Reading a nanobody interface, edit by edit

The target is an HTH cro/C1-type domain-containing protein from Lactococcus, possibly just one domain of the full protein. None of the binders here was made or assayed, so every structure and every effect on binding is a computed prediction.

Target sequence: MTLTSERIRQSRKDKALTLQELAEMMKVNKSTIVKWENGTNVPRIQTIESLSQFLEVDKGYLLGTQNERRTMSLTEFVESIDENQLVYNYRHLSRENKVILKGITDLMLENQE

Starting nanobody: QVQLVESGGGSVQAGGSLRLSCAASGSTSSIYPYGWFRQAPGKEREGVAALDTSLGRTYYADSVKGRFTVSLDNAKNTVYLQMNSLKPEDTALYYCAAQGRPRGRGGLRYYTSYWGQGTQVTVSA

Here is the predicted structure of the unmutated complex.
């Protein structure tokens, strides 16, 4: 077990990906993922770059040259700003409008997909 | 595949302006959103600005709000970052970023991220 192999495994689990799902994304056999995660094989640098993109962690984290898992992704940057604004707006809504918003969001969640 | 190429970096005195360009090529119709990140030496990479291509909404870090403007020229598939009133703390390597729409159904979601190589901006006092 190496730091890299352990960080690959943990990052996959944090993304709720199965071994098979990551294998499909990486276009490799499931056994290849198993060998990376148990330390039997060391991924090449280009492979680490692909893993970092799919698992949304920094290359340096996987290689063990940094402790931070990653910088914020573009999606997270946008979502954090939207979420902060939504919370701010909710807190400043009237009691009646808070009830309406909760009802609307519940309905949207029930009907999406 | 999407490829991103930044240009427009350089050196400027505090108070000056620069415009960064990011030319996008490839399967750009699936991009959602585009953005700019920066990384100063010894610091973590941070988000600067983003543009949601579907709604045309723009997003800015608090540190650059009112000074930077992100825009898109659809005809050229080029994203711009207009940087005004530059400060020495804006000195960094600036990266263009793009993200494809989430893929997967059922409970599995993932995103493809595209990054440029970066263009250096240096702001002297």
């Amino acid at each position: 077990m190496t730091l890299t192999s352990e960080r690959i495994r943990q990052s996959r689990k944090d993304k709720a990906l199965t071994l098979q799902e990551l294998a499909e994304m990486m276009k490799v056999n499931k056994s290849t993922i198993v060998k990376w995660e148990n330390g039997t094989n060391v991924p090449r640098i280009q492979t680490i770059e692909s893993l970092s993109q799919f698992l949304e962690v920094d290359k340096g984290y996987l290689l063990g040259t940094q402790n931070e898992r990653r910088t914020m992704s573009l999606t997270e940057f946008v979502e954090s700003i939207d979420e902060n604004q939504l919370v701010y707006n909710y807190r400043h809504l009237s009691r009646e409008n808070k009830v309406i918003l909760k009802g609307i969001t519940d309905l949207m969640l029930e009907n999406q997909e | 595949q999407v490829q991103l190429v930044e240009s427009g970096g350089g050196s400027v005195q505090a108070g000056g302006s620069l415009r960064l360009s990011c030319a996008a090529s490839g399967s750009t119709s699936s991009i959602y959103p585009y953005g700019w990140f920066r990384q100063a030496p010894g610091k973590e990479r941070e988000g600067v600005a983003a543009l949601d291509t579907s709604l045309g909404r723009t997003y800015y870090a608090d540190s650059v709000k009112g000074r930077f403007t992100v825009s898109l020229d659809n005809a050229k598939n080029t994203v711009y970052l207009q940087m005004n009133s530059l400060k020495p703390e804006d000195t960094a390597l600036y990266y263009c970023a793009a993200q494809g729409r989430p893929r997967g159904r059922g409970g599995l979601r993932y995103y493809t991220s595209y990054w440029g190589q970066g263009t250096q901006v240096t702001v002297s006092a």

Residues are numbered sequentially along each chain, without an antibody numbering scheme. The 125-residue starting design sits on the target segment from Thr71 to Asp82, which is largely helical. Target Leu74 is met by the binder's Pro33 in CDR1, Phe37 in the framework and Gln99 in CDR3. Binder Ala50 and Ala61 lie against target Phe77, while Tyr59 in CDR2 covers target Val78 and Ile81 and hydrogen-bonds to Asp82. Binder Gln99 also hydrogen-bonds to target Thr75, which binder Tyr111 touches, and framework Arg45 rests on target Thr71.

Every edit is in the binder. Each mutant is built from the working design, the best one so far, and compared with it.

1. Ala50Ser is predicted to be deleterious. In the starting design, this CDR2 alanine presses its methyl group against the ring of target Phe77. The serine mutant has no reliable pose, so its contacts are unknown. A plausible reading is that a hydroxyl is costly to bury against a nonpolar surface. Ala50 stays.

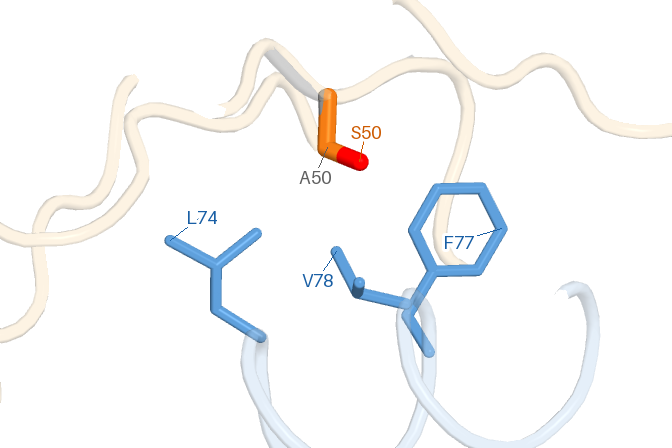
Ala50Ser overlaid on the earlier pose near target Leu74, Phe77 and Val78, with the old side chain in gray, the new one in orange and target residues in blue. Dashes in these pictures mark polar contacts in a single prediction; the discussion ignores those that don't recur across predictions.

2. Tyr110Phe is predicted to be neutral. The CDR3 tyrosine has no consistent partner on the target, whereas the phenylalanine rests against target Gln53. Removing the hydroxyl seems to cost little in this pose, and the added contact brings no clear gain. The starting design remains the working design.

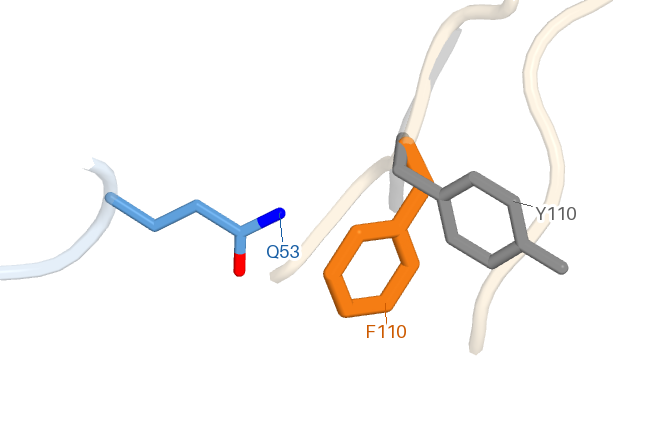
Tyr110Phe beside target Gln53.

3. With Pro33Ile, Leu108Arg and Tyr111Glu together, predicted affinity increases. In CDR1, proline touches only target Leu74, but isoleucine reaches Val78 as well, a sensible match of aliphatic side chains. In CDR3, neither residue at 108 makes a steady contact, and Glu111 gives up the tyrosine's contact with target Thr75. Binder Gln99 loses its hydrogen bonds to Thr75, while binder Gln39 gains one to target Glu68. The wider nonpolar contact may contribute, but the three edits cannot be separated. All three enter the working design.

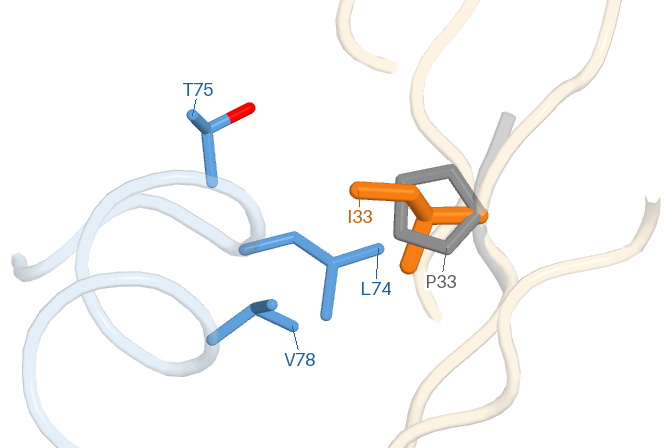
Pro33Ile with target Leu74, Thr75 and Val78.

4. Tyr59Gln is expected to hurt binding. The tyrosine lies across target Val78, Ile81 and Asp82. Glutamine still touches Ile81 and hydrogen-bonds to Asp82, but it leaves Val78, as does binder Ile33. The hydrogen bond apparently does not repay the lost cover over this nonpolar patch, and the working design keeps its tyrosine.

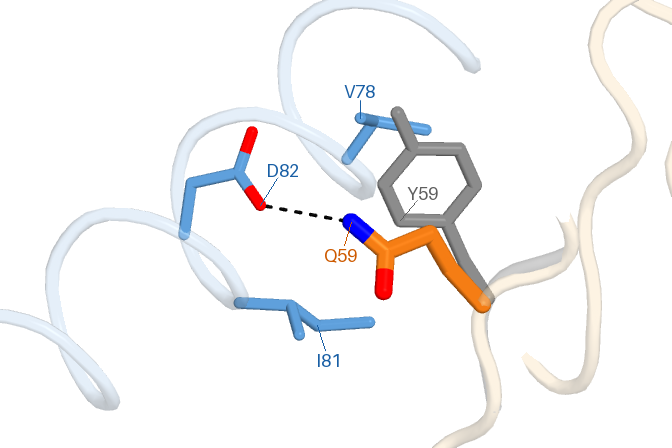
Tyr59Gln with target Val78, Ile81 and Asp82.

5. Gly35Arg is computed to be strongly unfavorable. This CDR1 glycine only grazes target Leu74, and the arginine mutant cannot be placed on the target with confidence. Glycine may matter here for the room it leaves, which a long, charged side chain would take away. The edit is dropped.

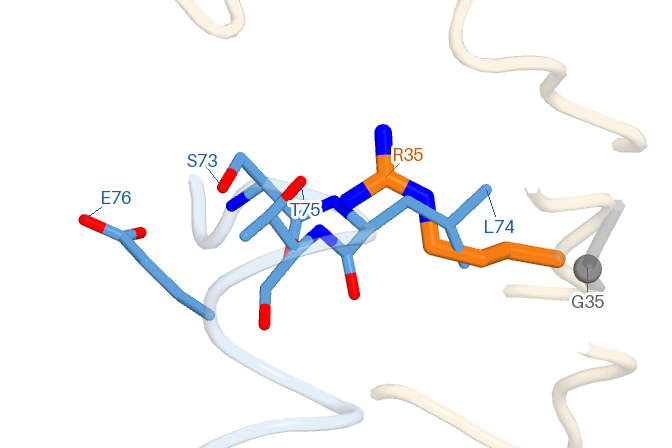
Gly35Arg overlaid on the earlier pose near target Ser73, Leu74, Thr75 and Glu76.

6. Combining Tyr34Met, Arg57Ser and Gln99Leu decreases predicted affinity. Methionine in CDR1 loses the tyrosine's faint contact with target Leu74, and serine in CDR2 loses the arginine's salt bridge to target Asp82. Leu99 sits more firmly against target Leu74 and Thr75 than glutamine does. Binder Phe37 gains target Ser73, while the bond from binder Gln39 to target Glu68 disappears. The missing charge pair is one possible cause, though no edit is tested alone. None is kept.

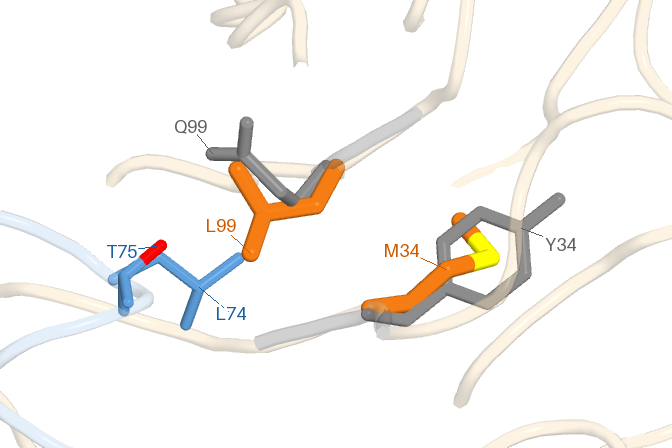
Gln99Leu and Tyr34Met near target Leu74 and Thr75.

7. The set Ile33Val, Gly35Asn and Gln99Ser is predicted to be severely damaging. All three positions face target Leu74 in the working design: Ile33 lies against it and Val78, while Gly35 and Gln99 brush it lightly. No trustworthy pose emerges for the mutant. Asparagine could crowd the space at 35, as proposed for arginine, but shortening the other two side chains could also matter. The working design is unchanged.

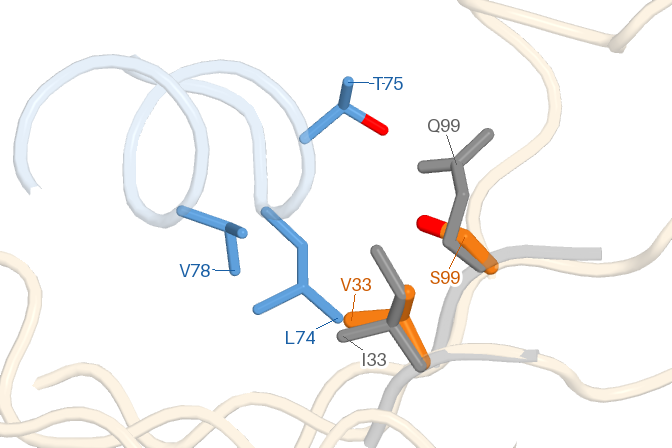
Ile33Val and Gln99Ser overlaid on the earlier pose near target Leu74, Thr75 and Val78.

8. Ile33Met is predicted to be tolerated, with no clear gain or loss. Methionine contacts target Leu74 and Val78 just as isoleucine does. Elsewhere, binder Ala61 picks up target Phe77 and binder Gln39 lets go of target Glu68. The position seems to accept either a branched or an unbranched nonpolar side chain that spans the pair. Ile33 is retained.

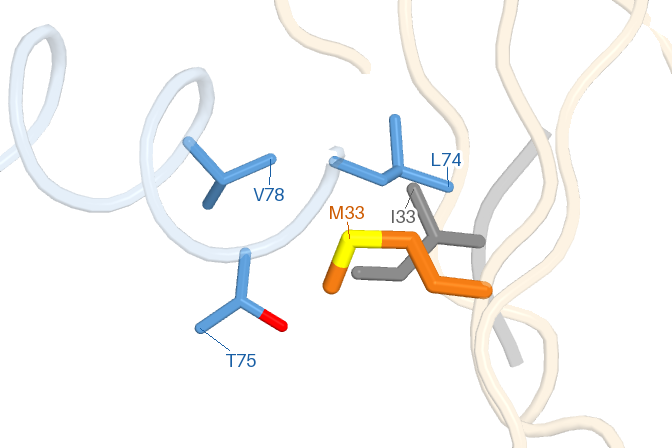
Ile33Met with target Leu74, Thr75 and Val78.

9. Ile33Val, Arg57Thr and Tyr59Lys are together computed to be unfavorable. The shorter valine keeps target Leu74 but no longer reaches Val78. Threonine loses the salt bridge to target Asp82, and Lys59 forms its own while lying along Val78 and Ile81. The aspartate therefore still has a positive partner, which suggests that charge pairing alone is not enough. Reduced nonpolar contact may be responsible, but the edits are not separated, and all are set aside.

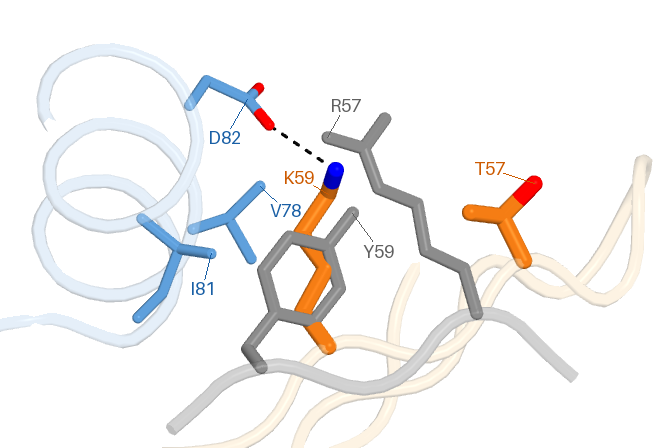
Tyr59Lys and Arg57Thr with target Val78, Ile81 and Asp82.

10. Ala50Trp sharply decreases predicted affinity. Alanine already reaches target Phe77, so there is probably little space for an indole ring, although the mutant's pose is too uncertain to show a clash. Taken with the serine result, this suggests that position 50 needs a side chain both small and nonpolar. Alanine stays.

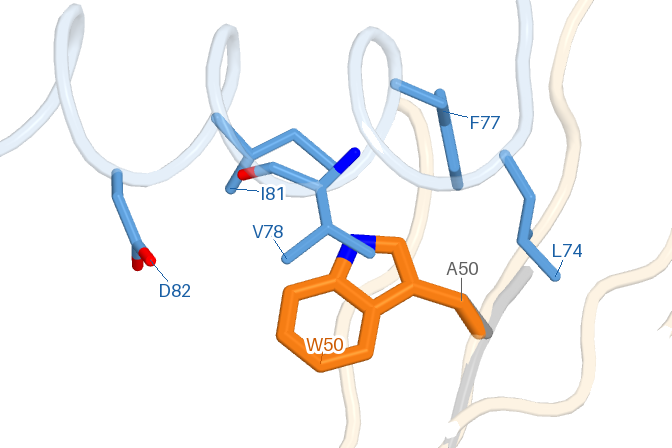
Ala50Trp overlaid on the earlier pose near target Leu74, Phe77, Val78, Ile81 and Asp82.

11. The combination Ile33Trp, Tyr34Val and Tyr59Arg is predicted to be neutral. Tryptophan keeps the contacts with target Leu74 and Val78, and Val34 skims Leu74 as the tyrosine does. Arg59 lies over target Val78 and Ile81 and forms a salt bridge with Asp82, while binder Arg57 loses its bridge. Binder Ala61 gains target Phe77. Compared with mutant 9, this one preserves the reach from position 33 to Val78, which may help explain the difference. Gains and losses could also be cancelling. The working design does not change.

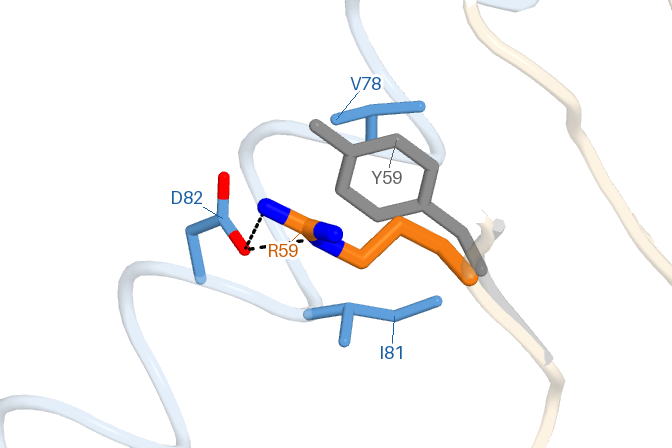
Tyr59Arg with target Val78, Ile81 and Asp82.

12. Together, Tyr34Arg, Tyr59Ala and Ala98Pro are expected to hurt greatly. Tyr34 and Ala98, the latter at the base of CDR3, make only marginal contact with target Leu74, whereas Tyr59 covers target Val78, Ile81 and Asp82. The mutant lacks a dependable pose. Alanine would leave much of that patch bare, and arginine or proline might disturb the binder's own fold, so the cause remains open. The edits are discarded.

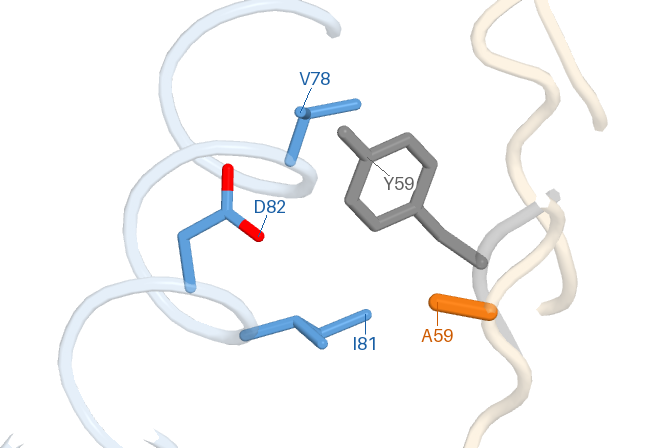
Tyr59Ala overlaid on the earlier pose near target Val78, Ile81 and Asp82.

13. Pro102Trp is predicted to be beneficial. The CDR3 proline has no lasting contact with the target, but tryptophan settles against target Met25 and Phe54, a second nonpolar patch well suited to a broad aromatic ring. The pose shifts too. Binder Gln99 now hydrogen-bonds to target Glu56 and rests on Thr75, binder Phe37 gains target Ser73, and binder Gln39 loses target Glu68. The gain probably reflects both the new anchor and this resettling. Trp102 joins the working design.

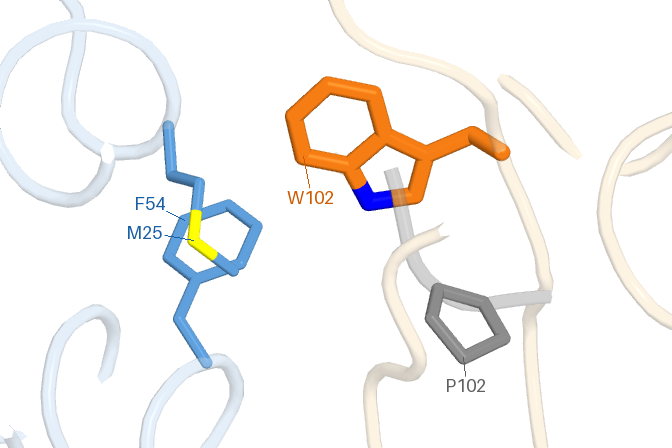
Pro102Trp with target Met25 and Phe54.

14. Thr112Ala produces a large increase in predicted affinity. In the shifted pose, this CDR3 threonine touches target Gln53 and Phe54, and alanine keeps only Phe54. Its neighbors in the loop make new contacts, however. Binder Tyr110 lies against target Glu24 and hydrogen-bonds to it, and the backbone of binder Glu111 bonds to target Lys15. Binder Arg108 loses its bond to the Lys15 backbone. A smaller side chain without a hydroxyl may let the loop seat better, so trimming one residue can improve the fit of others. Ala112 is carried forward.

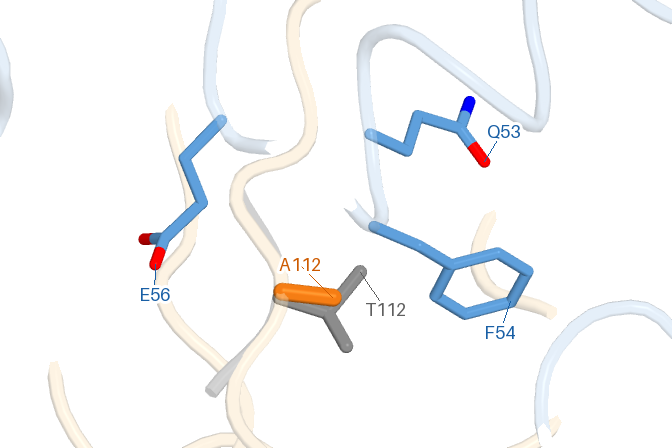
Thr112Ala with target Gln53, Phe54 and Glu56.

15. Trp102Leu is predicted to be highly deleterious. Leucine holds on to target Phe54 but loses Met25. Binder Tyr110 also loses its contact and hydrogen bond with target Glu24, and binder Phe37 leaves target Ser73. Nonpolar character alone thus seems insufficient. Of the three residues seen at 102, only tryptophan spans both partners, and it may hold the rest of the loop in place. It stays.

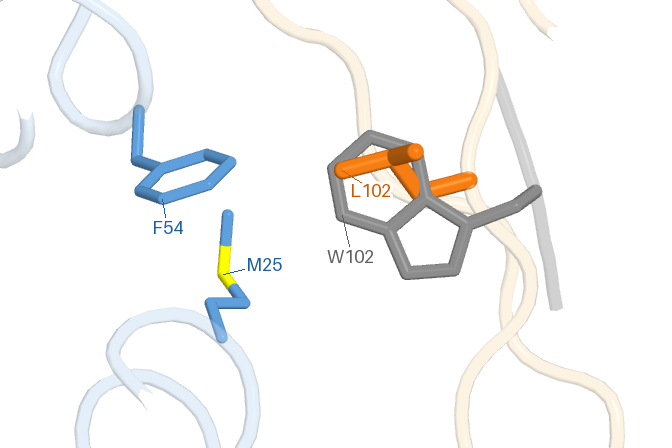
Trp102Leu with target Met25 and Phe54.

16. Ser113Tyr is computed to be very unfavorable. Like the serine, this CDR3 tyrosine makes a backbone-to-backbone hydrogen bond with target Gln53, and it touches and hydrogen-bonds to Glu56. It also reaches target Ser73, while binder Tyr32, Ala61 and Ala97 gain target Thr75, Phe77 and Leu74, respectively. Against this, binder Tyr59 loses its hold on target Asp82, and binder Gln99 loses its bond to Glu56. The bulky ring may nudge the binder away from these polar partners, but the contacts do not fully explain so large a drop. Ser113 is kept.

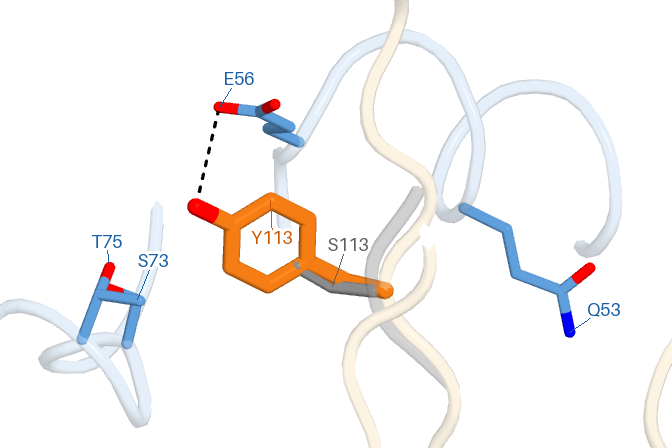
Ser113Tyr with target Gln53, Glu56, Ser73 and Thr75.

The best design overall is mutant 14, which carries Pro33Ile, Pro102Trp, Leu108Arg, Tyr111Glu and Thr112Ala. Its predicted binding is far better than that of the starting design, and its interface is modelled with confidence.

Final nanobody: QVQLVESGGGSVQAGGSLRLSCAASGSTSSIYIYGWFRQAPGKEREGVAALDTSLGRTYYADSVKGRFTVSLDNAKNTVYLQMNSLKPEDTALYYCAAQGRWRGRGGRRYEASYWGQGTQVTVSA

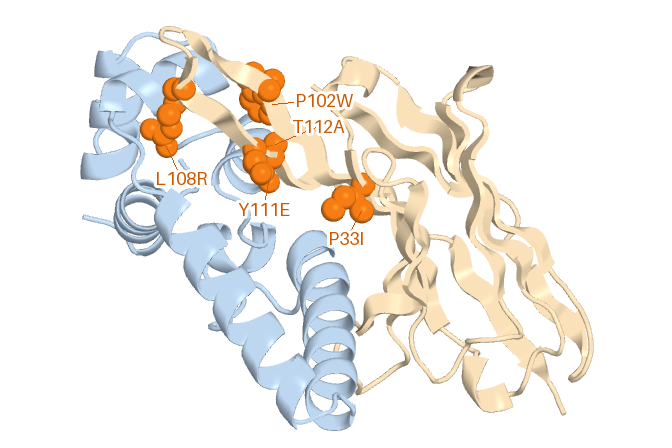
The final complex, with the target in pale blue, the binder in pale orange and the side chains that differ from the start as orange spheres.

The predictions favor a binder that holds two nonpolar patches of this target at once. On the helix bearing target Leu74, Phe77, Val78 and Ile81, they favor a nonpolar residue at binder position 33 that reaches both Leu74 and Val78, alanine at 50 and glycine at 35. Binder Phe37 adds contact with Leu74. Position 59 appears to need a large side chain that covers Val78 and Ile81 and offers a polar group to target Asp82. Tyrosine does this, with binder Arg57 supplying a salt bridge.

On the patch formed by target Met25 and Phe54, the predictions favor a broad tryptophan at 102 and a small alanine at 112. Polar contacts surround it in the final model: binder Arg108 pairs with target Glu21, Tyr110 bonds to target Glu24, and Gln99 and Ser113 bond to target Glu56. Binder Glu111 also lies near Glu56, a like-charge pairing whose effect is untested.

The changes the predictions disfavor are added bulk at 35, 50 or 113, a hydroxyl at 50, and shorter side chains at 59 or 102 that leave part of a nonpolar patch uncovered.